# Designing a minibinder for a glyoxalase-family protein

Our target is a glyoxalase/fosfomycin resistance/dioxygenase domain-containing protein.

Target sequence: MSHNPVVHFEMGYHDRERMKKFYESALGWNMQQMGPEMGNYVVAHTAETDDKGMVKTPGTINGGFYQKSDDPTSHAPSVVIAVSDIKNVMEAVEANGGKILGAMNEKGETGMDPVMIPGVGLWISFQDTEGNRVSLLQPNNGM

Starting binder: SFVEGKKYETLEDLAEILREVLERAKNLEEFKEAVRNIVENSNEPYFLAGMFVMYALRKVLKEMGISEERAEELLEAANQVLGEAMWEYYFDQ

The predicted pose of the binder on its target:
């Protein structure tokens, strides 16, 4: 496969309960609150799934909401793109006019290298030529 | 596998399944197989299931008093299996 698909969306919230009620009431999303150890992340189930958790409609996606920060790049919806070679994509991003924004490690320090999200893979964000924040995620395959 | 067919609905359910895995797995290979079965039986997309498993696993390892060195070994093994499952789902179709 040569595609790098969008696999998840993310948005920020200021008031968690207000955000949950809004999407539940207006769009019928099923919102699942995570605990403080997960940064109070809220999982948004936007698409109907079968008994195995698979979306029933191809092309639909689920997402999540994180606590919004003062960083302006967190103020708009963003996508998470799965990639098979995060370093190669980072190079291509820069070669084509994008800017690597970096990744925050567990100590709150921001660096220009991808960071490992346990159970998921390597993660880093970039800004495209239009100013949009986009995140890259390389699943850990042992390579 | 002794977790085959088991599903979780809450993080508390997941923690209980992981505790049983840690108590019954005879070696690292059985542990890894159990973790893969957990995510493959999950109602969550692999992206989220991986996050949930690692979160619950860290909590259970601490609660059981597993040594730091052994806990790191188990966490690394789980991380590898979860990443492999996600990779297969998105890229090896």
């Amino acid at each position: 496969m040569s595609h790098n698909p969008v696999v998840h969306f993310e948005m920020g919230y200021h008031d968690r309960e207000r955000m949950k009620k809004f999407y539940e009431s207006a769009l019928g999303w099923n919102m699942q609150q995570m605990g403080p150890e997960m940064g109070n992340y809220v999982v948004a189930h936007t698409a109907e799934t079968d008994d195995k958790g698979m979306v029933k409609t191809p092309g639909t996606i689920n997402g999540g909401f994180y606590q919004k920060s003062d960083d302006p790049t967190s103020h708009a919806p963003s996508v998470v793109i799965a990639v098979s070679d995060i370093k190669n994509v980072m190079e291509a991003v820069e070669a084509n006019g994008g800017k690597i924004l970096g990744a925050m490690n567990e100590k709150g320090e921001t660096g220009m290298d991808p960071v490992m999200i346990p159970g998921v893979g390597l993660w880093i964000s970039f800004q495209d030529t239009e100013g949009n924040r986009v995140s890259l995620l390389q699943p850990n395959n042992g390579m | 596998s002794f977790v085959e067919g088991k599903k979780y609905e809450t993080l508390e359910d997941l923690a209980e399944i992981l505790r049983e895995v840690l108590e019954r797995a005879k070696n690292l290979e059985e542990f890894k197989e159990a973790v893969r079965n957990i995510v493959e039986n999950s109602n969550e997309p692999y992206f989220l299931a991986g996050m949930f498993v690692m979160y619950a696993l860290r909590k259970v390892l601490k609660e059981m008093g597993i040594s730091e060195e052994r806990a790191e070994e188990l966490l690394e093994a789980a991380n590898q299996v979860l990443g492999e499952a996600m990779w297969e789902y998105y890229f090896d179709q």

Every structure and binding outcome here is a computational prediction, and none has been measured.

## The central contacts of helices 3 and 4

If F47Y and W87Y are applied to the binder, predicted binding stays about flat. In helix 3, F47 rests against the target's H8, V120 and L137. Tyrosine gives up the latter two, packs against V7 and H8, and hydrogen-bonds to H8 and the V7 backbone. In helix 4, Y87 keeps tryptophan's contacts with the target's S84, P139 and N141 and adds a bond to the S84 backbone. The new hydrogen bonds bring no net gain, so the starting design remains our incumbent, the best so far.

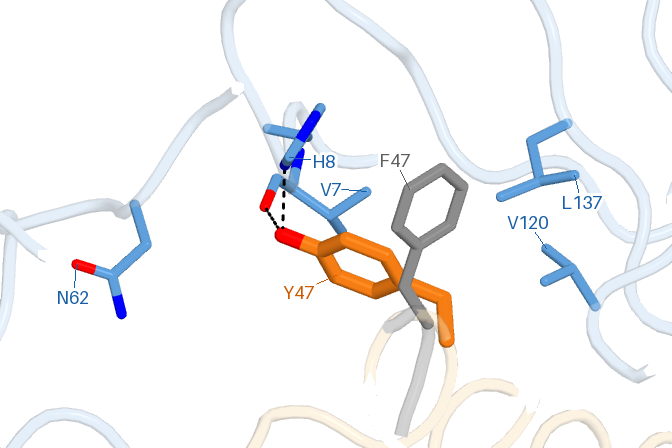
F47Y near the target's V7, H8, V120 and L137, with the old side chain gray, the new one orange and target residues blue. These views use one predicted model apiece and draw its polar contacts as dashes; a bond that most other predictions lack is treated as absent in the text.

Per the model, G83R probably impairs recognition of the target. This helix 4 glycine only grazes the target's P139 and N140, and with arginine there is no reliable pose to inspect. Perhaps a long side chain has too little room. We keep glycine.

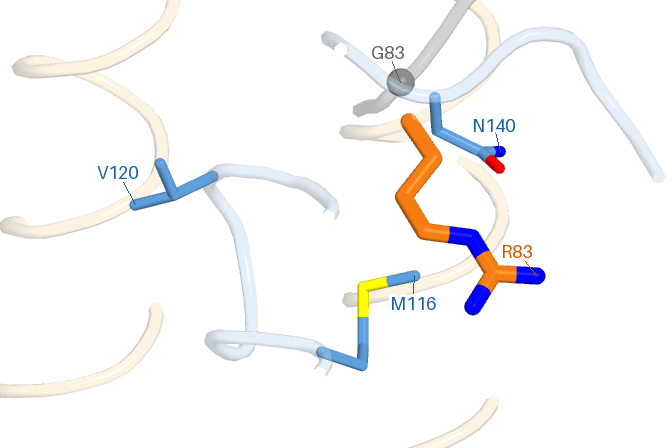
G83R with the target's M116, V120 and N140.

Should K7A and F91Y be made, recognition is expected to continue much as before. Alanine loses the hydrogen bond from the binder's loop residue K7 to the target's D51 backbone. In helix 4, F91 lies against the target's A82, V83, S84 and P139; tyrosine retains most of that packing and bonds to the backbone of A82, V83 and S84. Gains and losses may cancel, and neither mutation is kept.

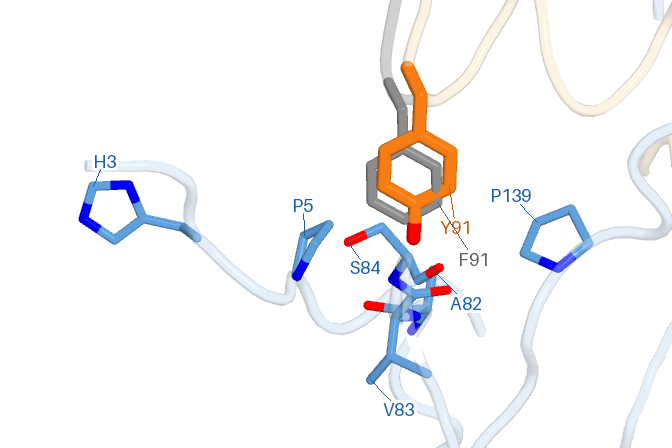
F91Y with the target's A82, V83, S84 and P139.

Following E84Q, the target is predicted to be bound about as well as by the incumbent. This helix 4 residue bonds to the target's N140 backbone to backbone, which glutamine does just as glutamate does. That probably explains why the charge matters so little. E84 stays.

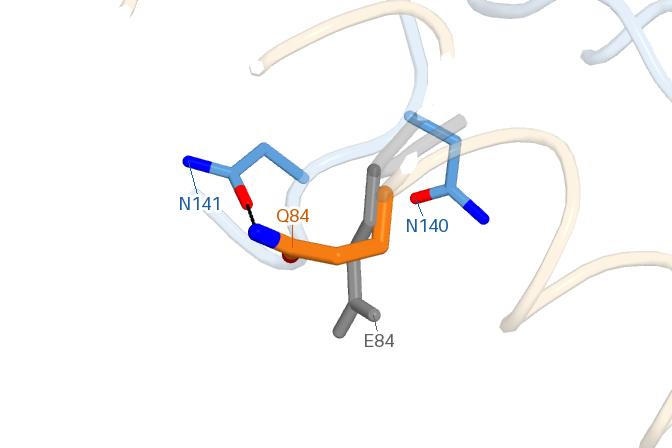
E84Q beside the target's N140 and N141.

A note on Q80N, also in helix 4: computed binding stays put. Glutamine only brushes the target's N140, whereas the shorter asparagine hydrogen-bonds to it, and the binder's F47 loses touch with the target's V120. An exposed hydrogen bond competes with water and may be worth little. The incumbent stands.

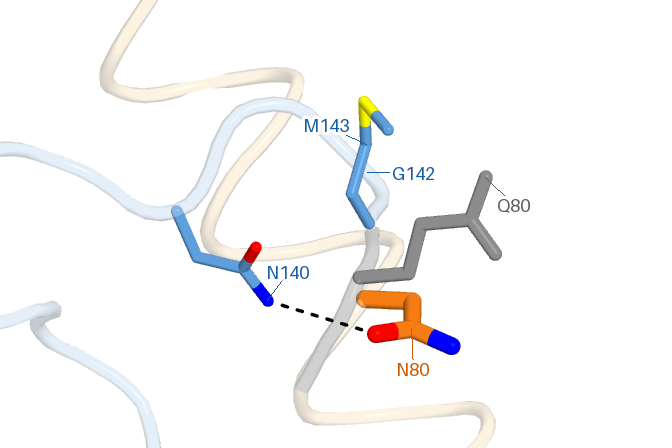
Q80N with the target's N140, G142 and M143.

If we apply F47V, predicted binding goes up. Valine packs against the target's V7 and H8, letting go of V120 and L137. Just before it, the binder's P45 now meets the target's H45 and N62, and the binder's Y46 makes a backbone bond with the target's G53. The benefit may therefore come from how the start of helix 3 settles. This becomes the incumbent.

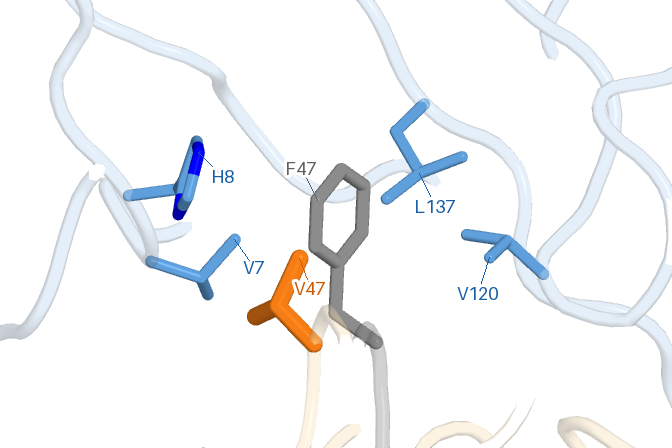
F47V with the target's V7, H8, V120 and L137.

According to the model, V47W together with M86L probably enhances recognition. Tryptophan keeps the target's H8 and trades V7 for V43 and V120. In helix 4, leucine keeps methionine's contact with the target's P139 and exchanges L137 for V120. The binder's M51 also reaches V120, so nonpolar side chains from both helices gather around one target valine, a plausible source of the gain. We carry both mutations forward, unable to credit either alone.

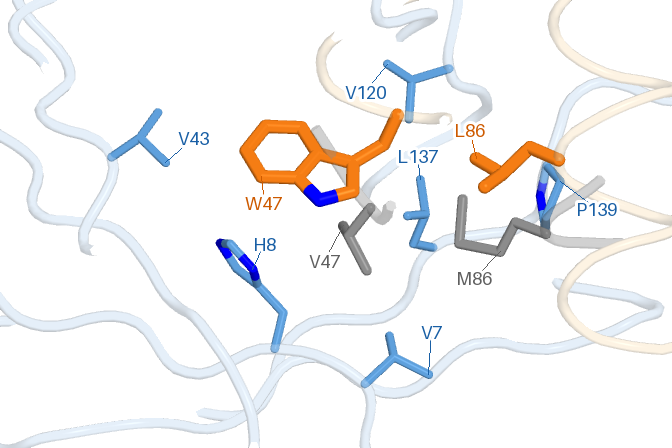
V47W and M86L with the target's V7, H8, V43, V120, L137 and P139.

Should M51F, N79E and W87F be made, predicted recognition deteriorates sharply. In the incumbent, M51 of helix 3 lies against the target's M38 and V120. In helix 4, N79 hydrogen-bonds to the target's G119 and N140, and W87 covers its S84, P139 and N141. The variant yields no trustworthy pose, so we cannot tell which change does the harm. All are discarded.

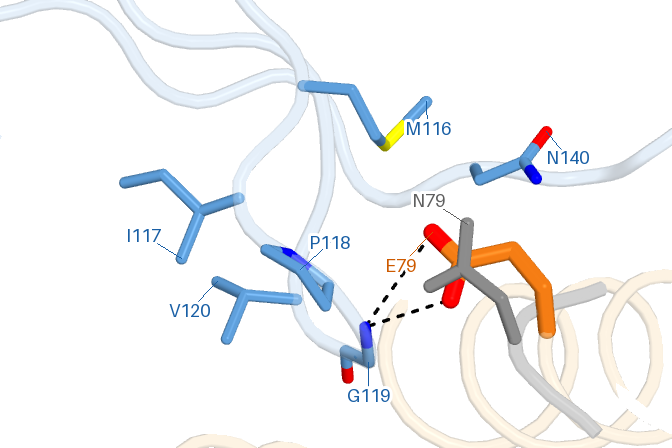
N79E with the target's stretch from M116 to V120, and N140.

Following L48Q, the model has the target bound less well than by the incumbent. Leucine in helix 3 packs against the target's V43. Glutamine keeps that contact and adds hydrogen bonds to the target's H45 and G63 backbone. Those bonds may not repay the cost of taking an amide out of water and setting it against valine. Leucine stays.

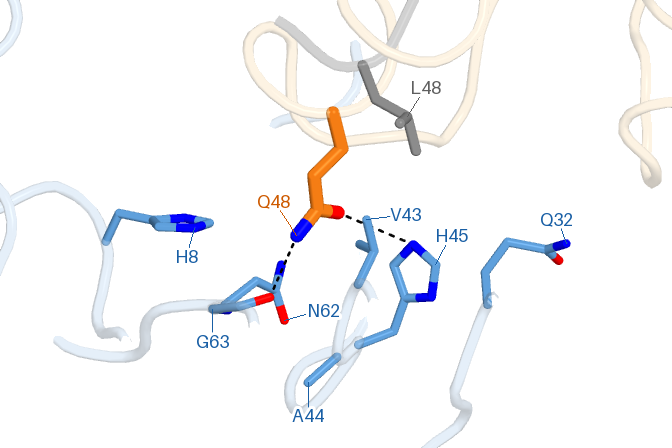
L48Q with the target's V43, H45, N62 and G63.

## The loop before helix 3 and the end of helix 4

A note on N43L: computed binding goes far down. The binder's loop asparagine lies lightly against the target's T49, D50 and D51. With leucine, the backbone bonds to T49 and neighboring residues gain contacts, although the binder's Y89 loses its bond to the target's G53. These contacts do not explain so large a drop; leucine may simply suit this polar, acidic stretch poorly. We keep N43.

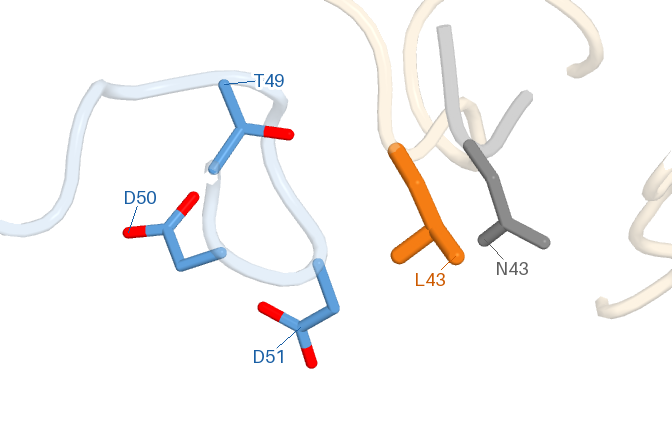
N43L beside the target's T49, D50 and D51.

If F91Q is applied, predicted binding falls steeply. The phenylalanine ring covers the target's A82, V83, S84 and P139, whereas glutamine finds no lasting contact. A flexible polar side chain seems a poor substitute for a broad ring here, and we set it aside.

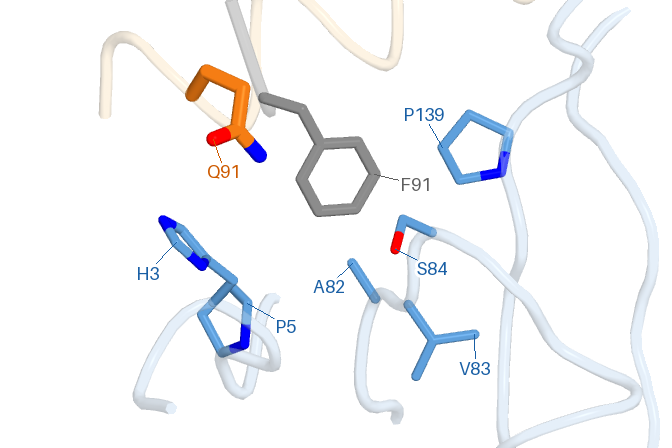
F91Q with the target's P5, A82, V83, S84 and P139.

Per the model, F91M probably weakens recognition. Methionine still reaches the target's A82, V83 and S84, but both it and the binder's Y90 are now out of contact with P139. The loss is smaller than with glutamine, and the earlier variant carrying tyrosine held level. This suggests that nonpolar character helps and an aromatic ring helps more. F91 stays.

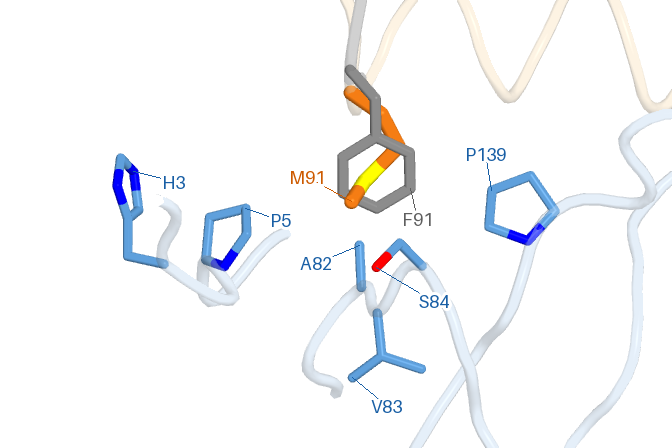
F91M with the target's A82, V83, S84 and P139.

Should E44I be made, recognition is expected to deteriorate badly. The binder's loop glutamate only skims the target's Q32, H45 and G53. Isoleucine instead packs against the target's M34 and V43, the binder's P45 moves onto the target's H8 and V43, and the binder's M51 leaves V120. The new nonpolar contacts appear to come with a shifted, less favorable pose. The incumbent holds.

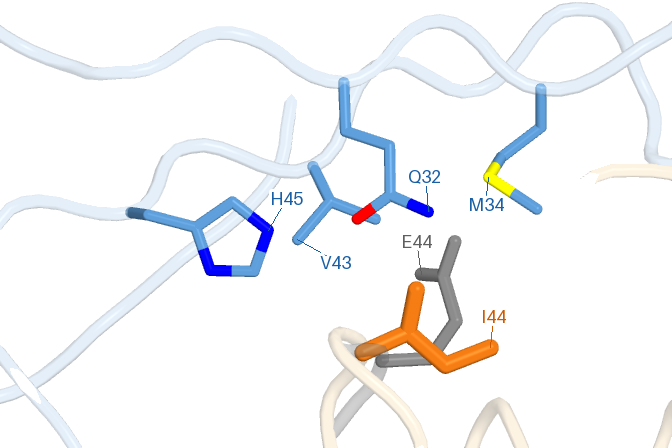
E44I with the target's Q32, M34, V43 and H45, the old binder laid onto the new pose.

Following Y46L, the target is predicted to be bound better than by the incumbent. Tyrosine, at the start of helix 3, hardly reaches the target's K52. Leucine packs against the target's G53, and their backbones hydrogen-bond. The binder's N41 and N43 also gain backbone bonds, to the target's D51 and T49 respectively. The smaller side chain may let these two stretches of chain lie closer together. We adopt L46.

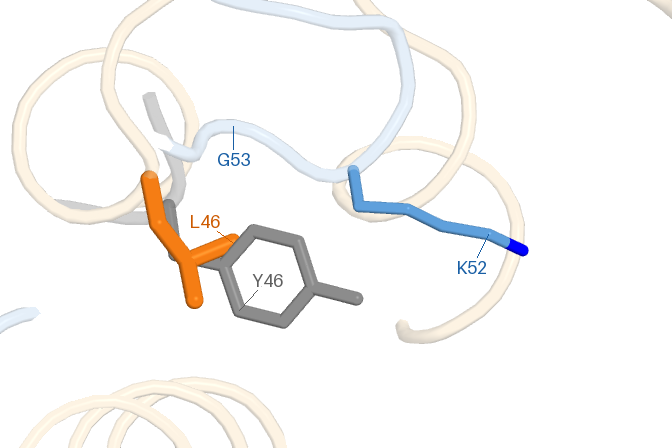
Y46L beside the target's K52 and G53.

## The middle of helix 4

A note on L86V: modelled binding drops a long way. Leucine spans the target's V120 and P139, and with valine the model cannot place the binder with confidence. Valine is shorter than leucine or the original methionine and less comfortable in a helix, and either feature could be responsible. L86 stays.

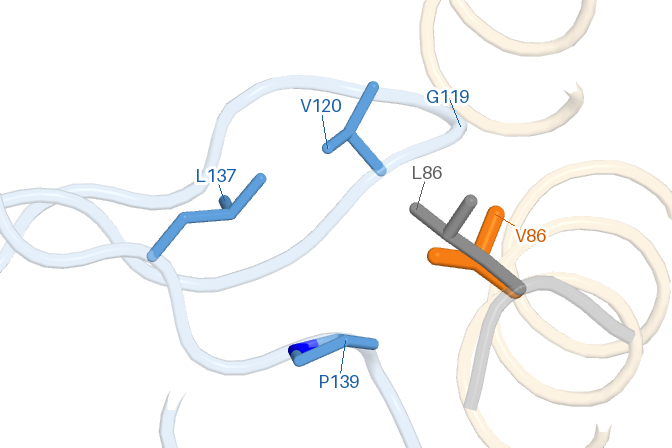
L86V with the target's G119, V120, L137 and P139.

If G83Y is applied, computed binding goes down heavily. Glycine sits just within reach of the target's G119, V120, P139 and N140, and tyrosine, like arginine, leaves no dependable pose. Sparse contact need not mean spare room: glycine may be what lets the helix approach so closely. We retain it.

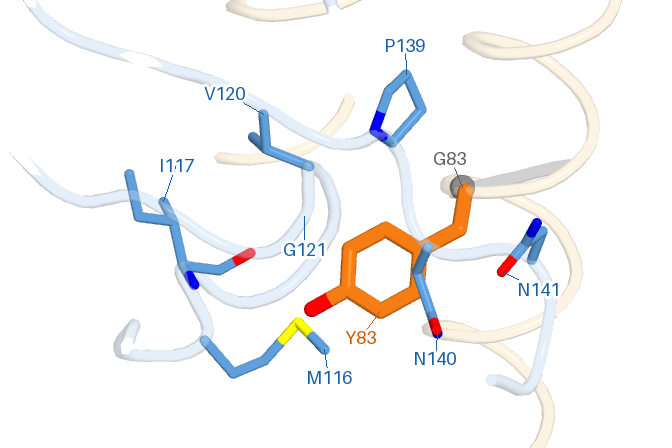
G83Y with the target's M116, V120, P139 and N140, the variant laid onto the earlier design's pose.

## Helix 3 and its neighbors

By the model's estimate, P45D, L48I and Y55S together probably enhance recognition. In the loop, proline's packing against the target's H45 and T49 gives way to an aspartate hydrogen bond with N62. In helix 3, isoleucine preserves leucine's contact with the target's V43, while serine replaces tyrosine's packing against the target's E37 and M38 with a bond to E37.

Meanwhile, the binder's E44 bonds to the target's H45, and W47 trades the target's V43 for V7 and V80. Better-matched polar contacts around the nonpolar center could explain the gain, but no single mutation is isolated. All three enter the incumbent.

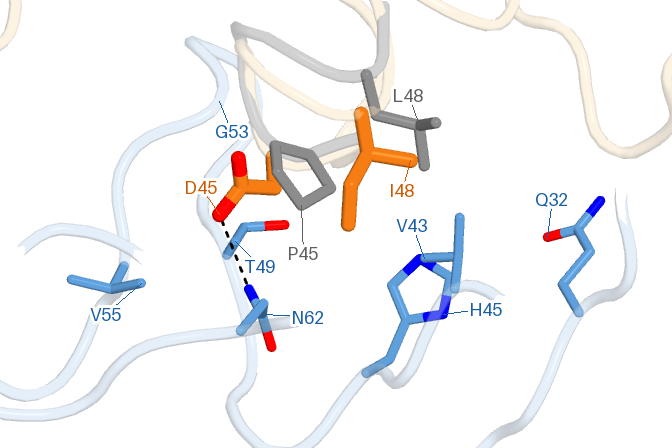
P45D and L48I with the target's V43, H45, T49 and N62.

Should E44N be made, predicted recognition deteriorates. Glutamate now both packs against and hydrogen-bonds to the target's H45; asparagine keeps only the bond. Since isoleucine also lost ground here, the position may want glutamate's combination of reach and charge. We keep E44.

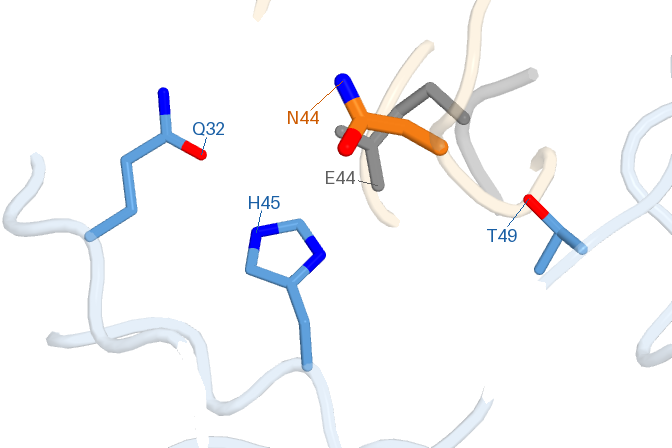
E44N with the target's Q32, H45 and T49.

Following L46F and G83E, the target is expected to be bound far worse than by the incumbent. Phenylalanine loses leucine's packing and backbone bond with the target's G53 and merely grazes K52, much as tyrosine did. The binder's N41 and S42 also lose their backbone bonds to the target's D51. Where glycine made little contact, glutamate presses against the target's M116, V120, G121 and N140, bonding to the N140 backbone. Earlier steps make both mutations suspect, and neither is kept.

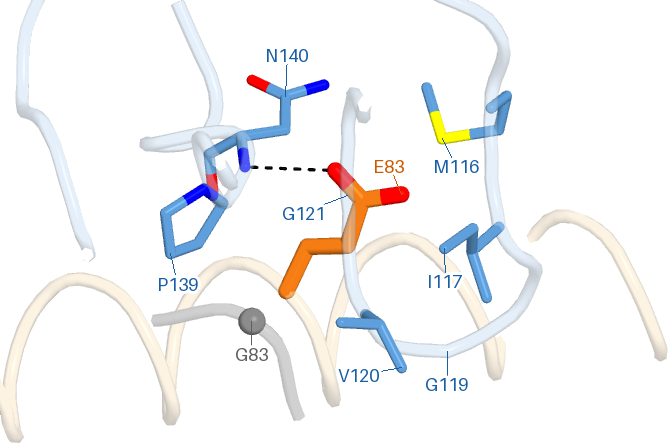
G83E with the target's M116, V120, G121 and N140.

## The complex as a whole

The best design overall carries P45D, Y46L, F47W, L48I, Y55S and M86L. It is predicted to bind far better than the starting design, with a confidently modelled interface.

Final binder: SFVEGKKYETLEDLAEILREVLERAKNLEEFKEAVRNIVENSNEDLWIAGMFVMSALRKVLKEMGISEERAEELLEAANQVLGEALWEYYFDQ

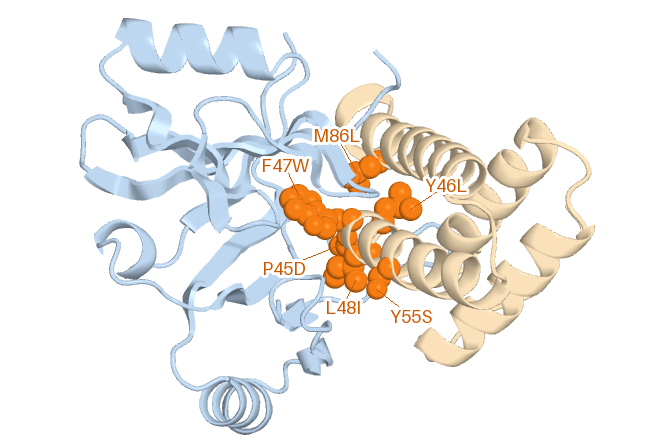
The final complex, with the target pale blue, the binder pale orange and side chains that differ from the start as orange spheres.

So what does this target want? The predictions favor a nonpolar center built from helices 3 and 4. The binder's W47 spans the target's V7, H8, V80, V120 and L137, although valine's advantage over phenylalanine shows that size alone does not decide this position. Binder position 48 favors leucine or isoleucine against the target's V43, and position 86 a side chain with leucine's reach across V120 and P139. Position 91 favors an aromatic ring over the target's A82 to S84 and P139. The binder's M51, N79 and W87 contact the target throughout, but their separate contributions remain unresolved.

Around that center, the predictions favor a polar binder loop, with N43 beside the target's T49 and D51, E44 at its H45 and, less certainly, D45 at its N62. Leucine at binder position 46 accompanies close backbone pairing with the target's loop, and glycine is preferred at position 83.

They argue against bulky nonpolar residues at binder positions 43 and 44, rings at 46, glutamine at 48 or 91, valine at 86 and large side chains at 83. They also caution against prizing an extra hydrogen bond for its own sake, since several variants gain one with no rise in predicted binding.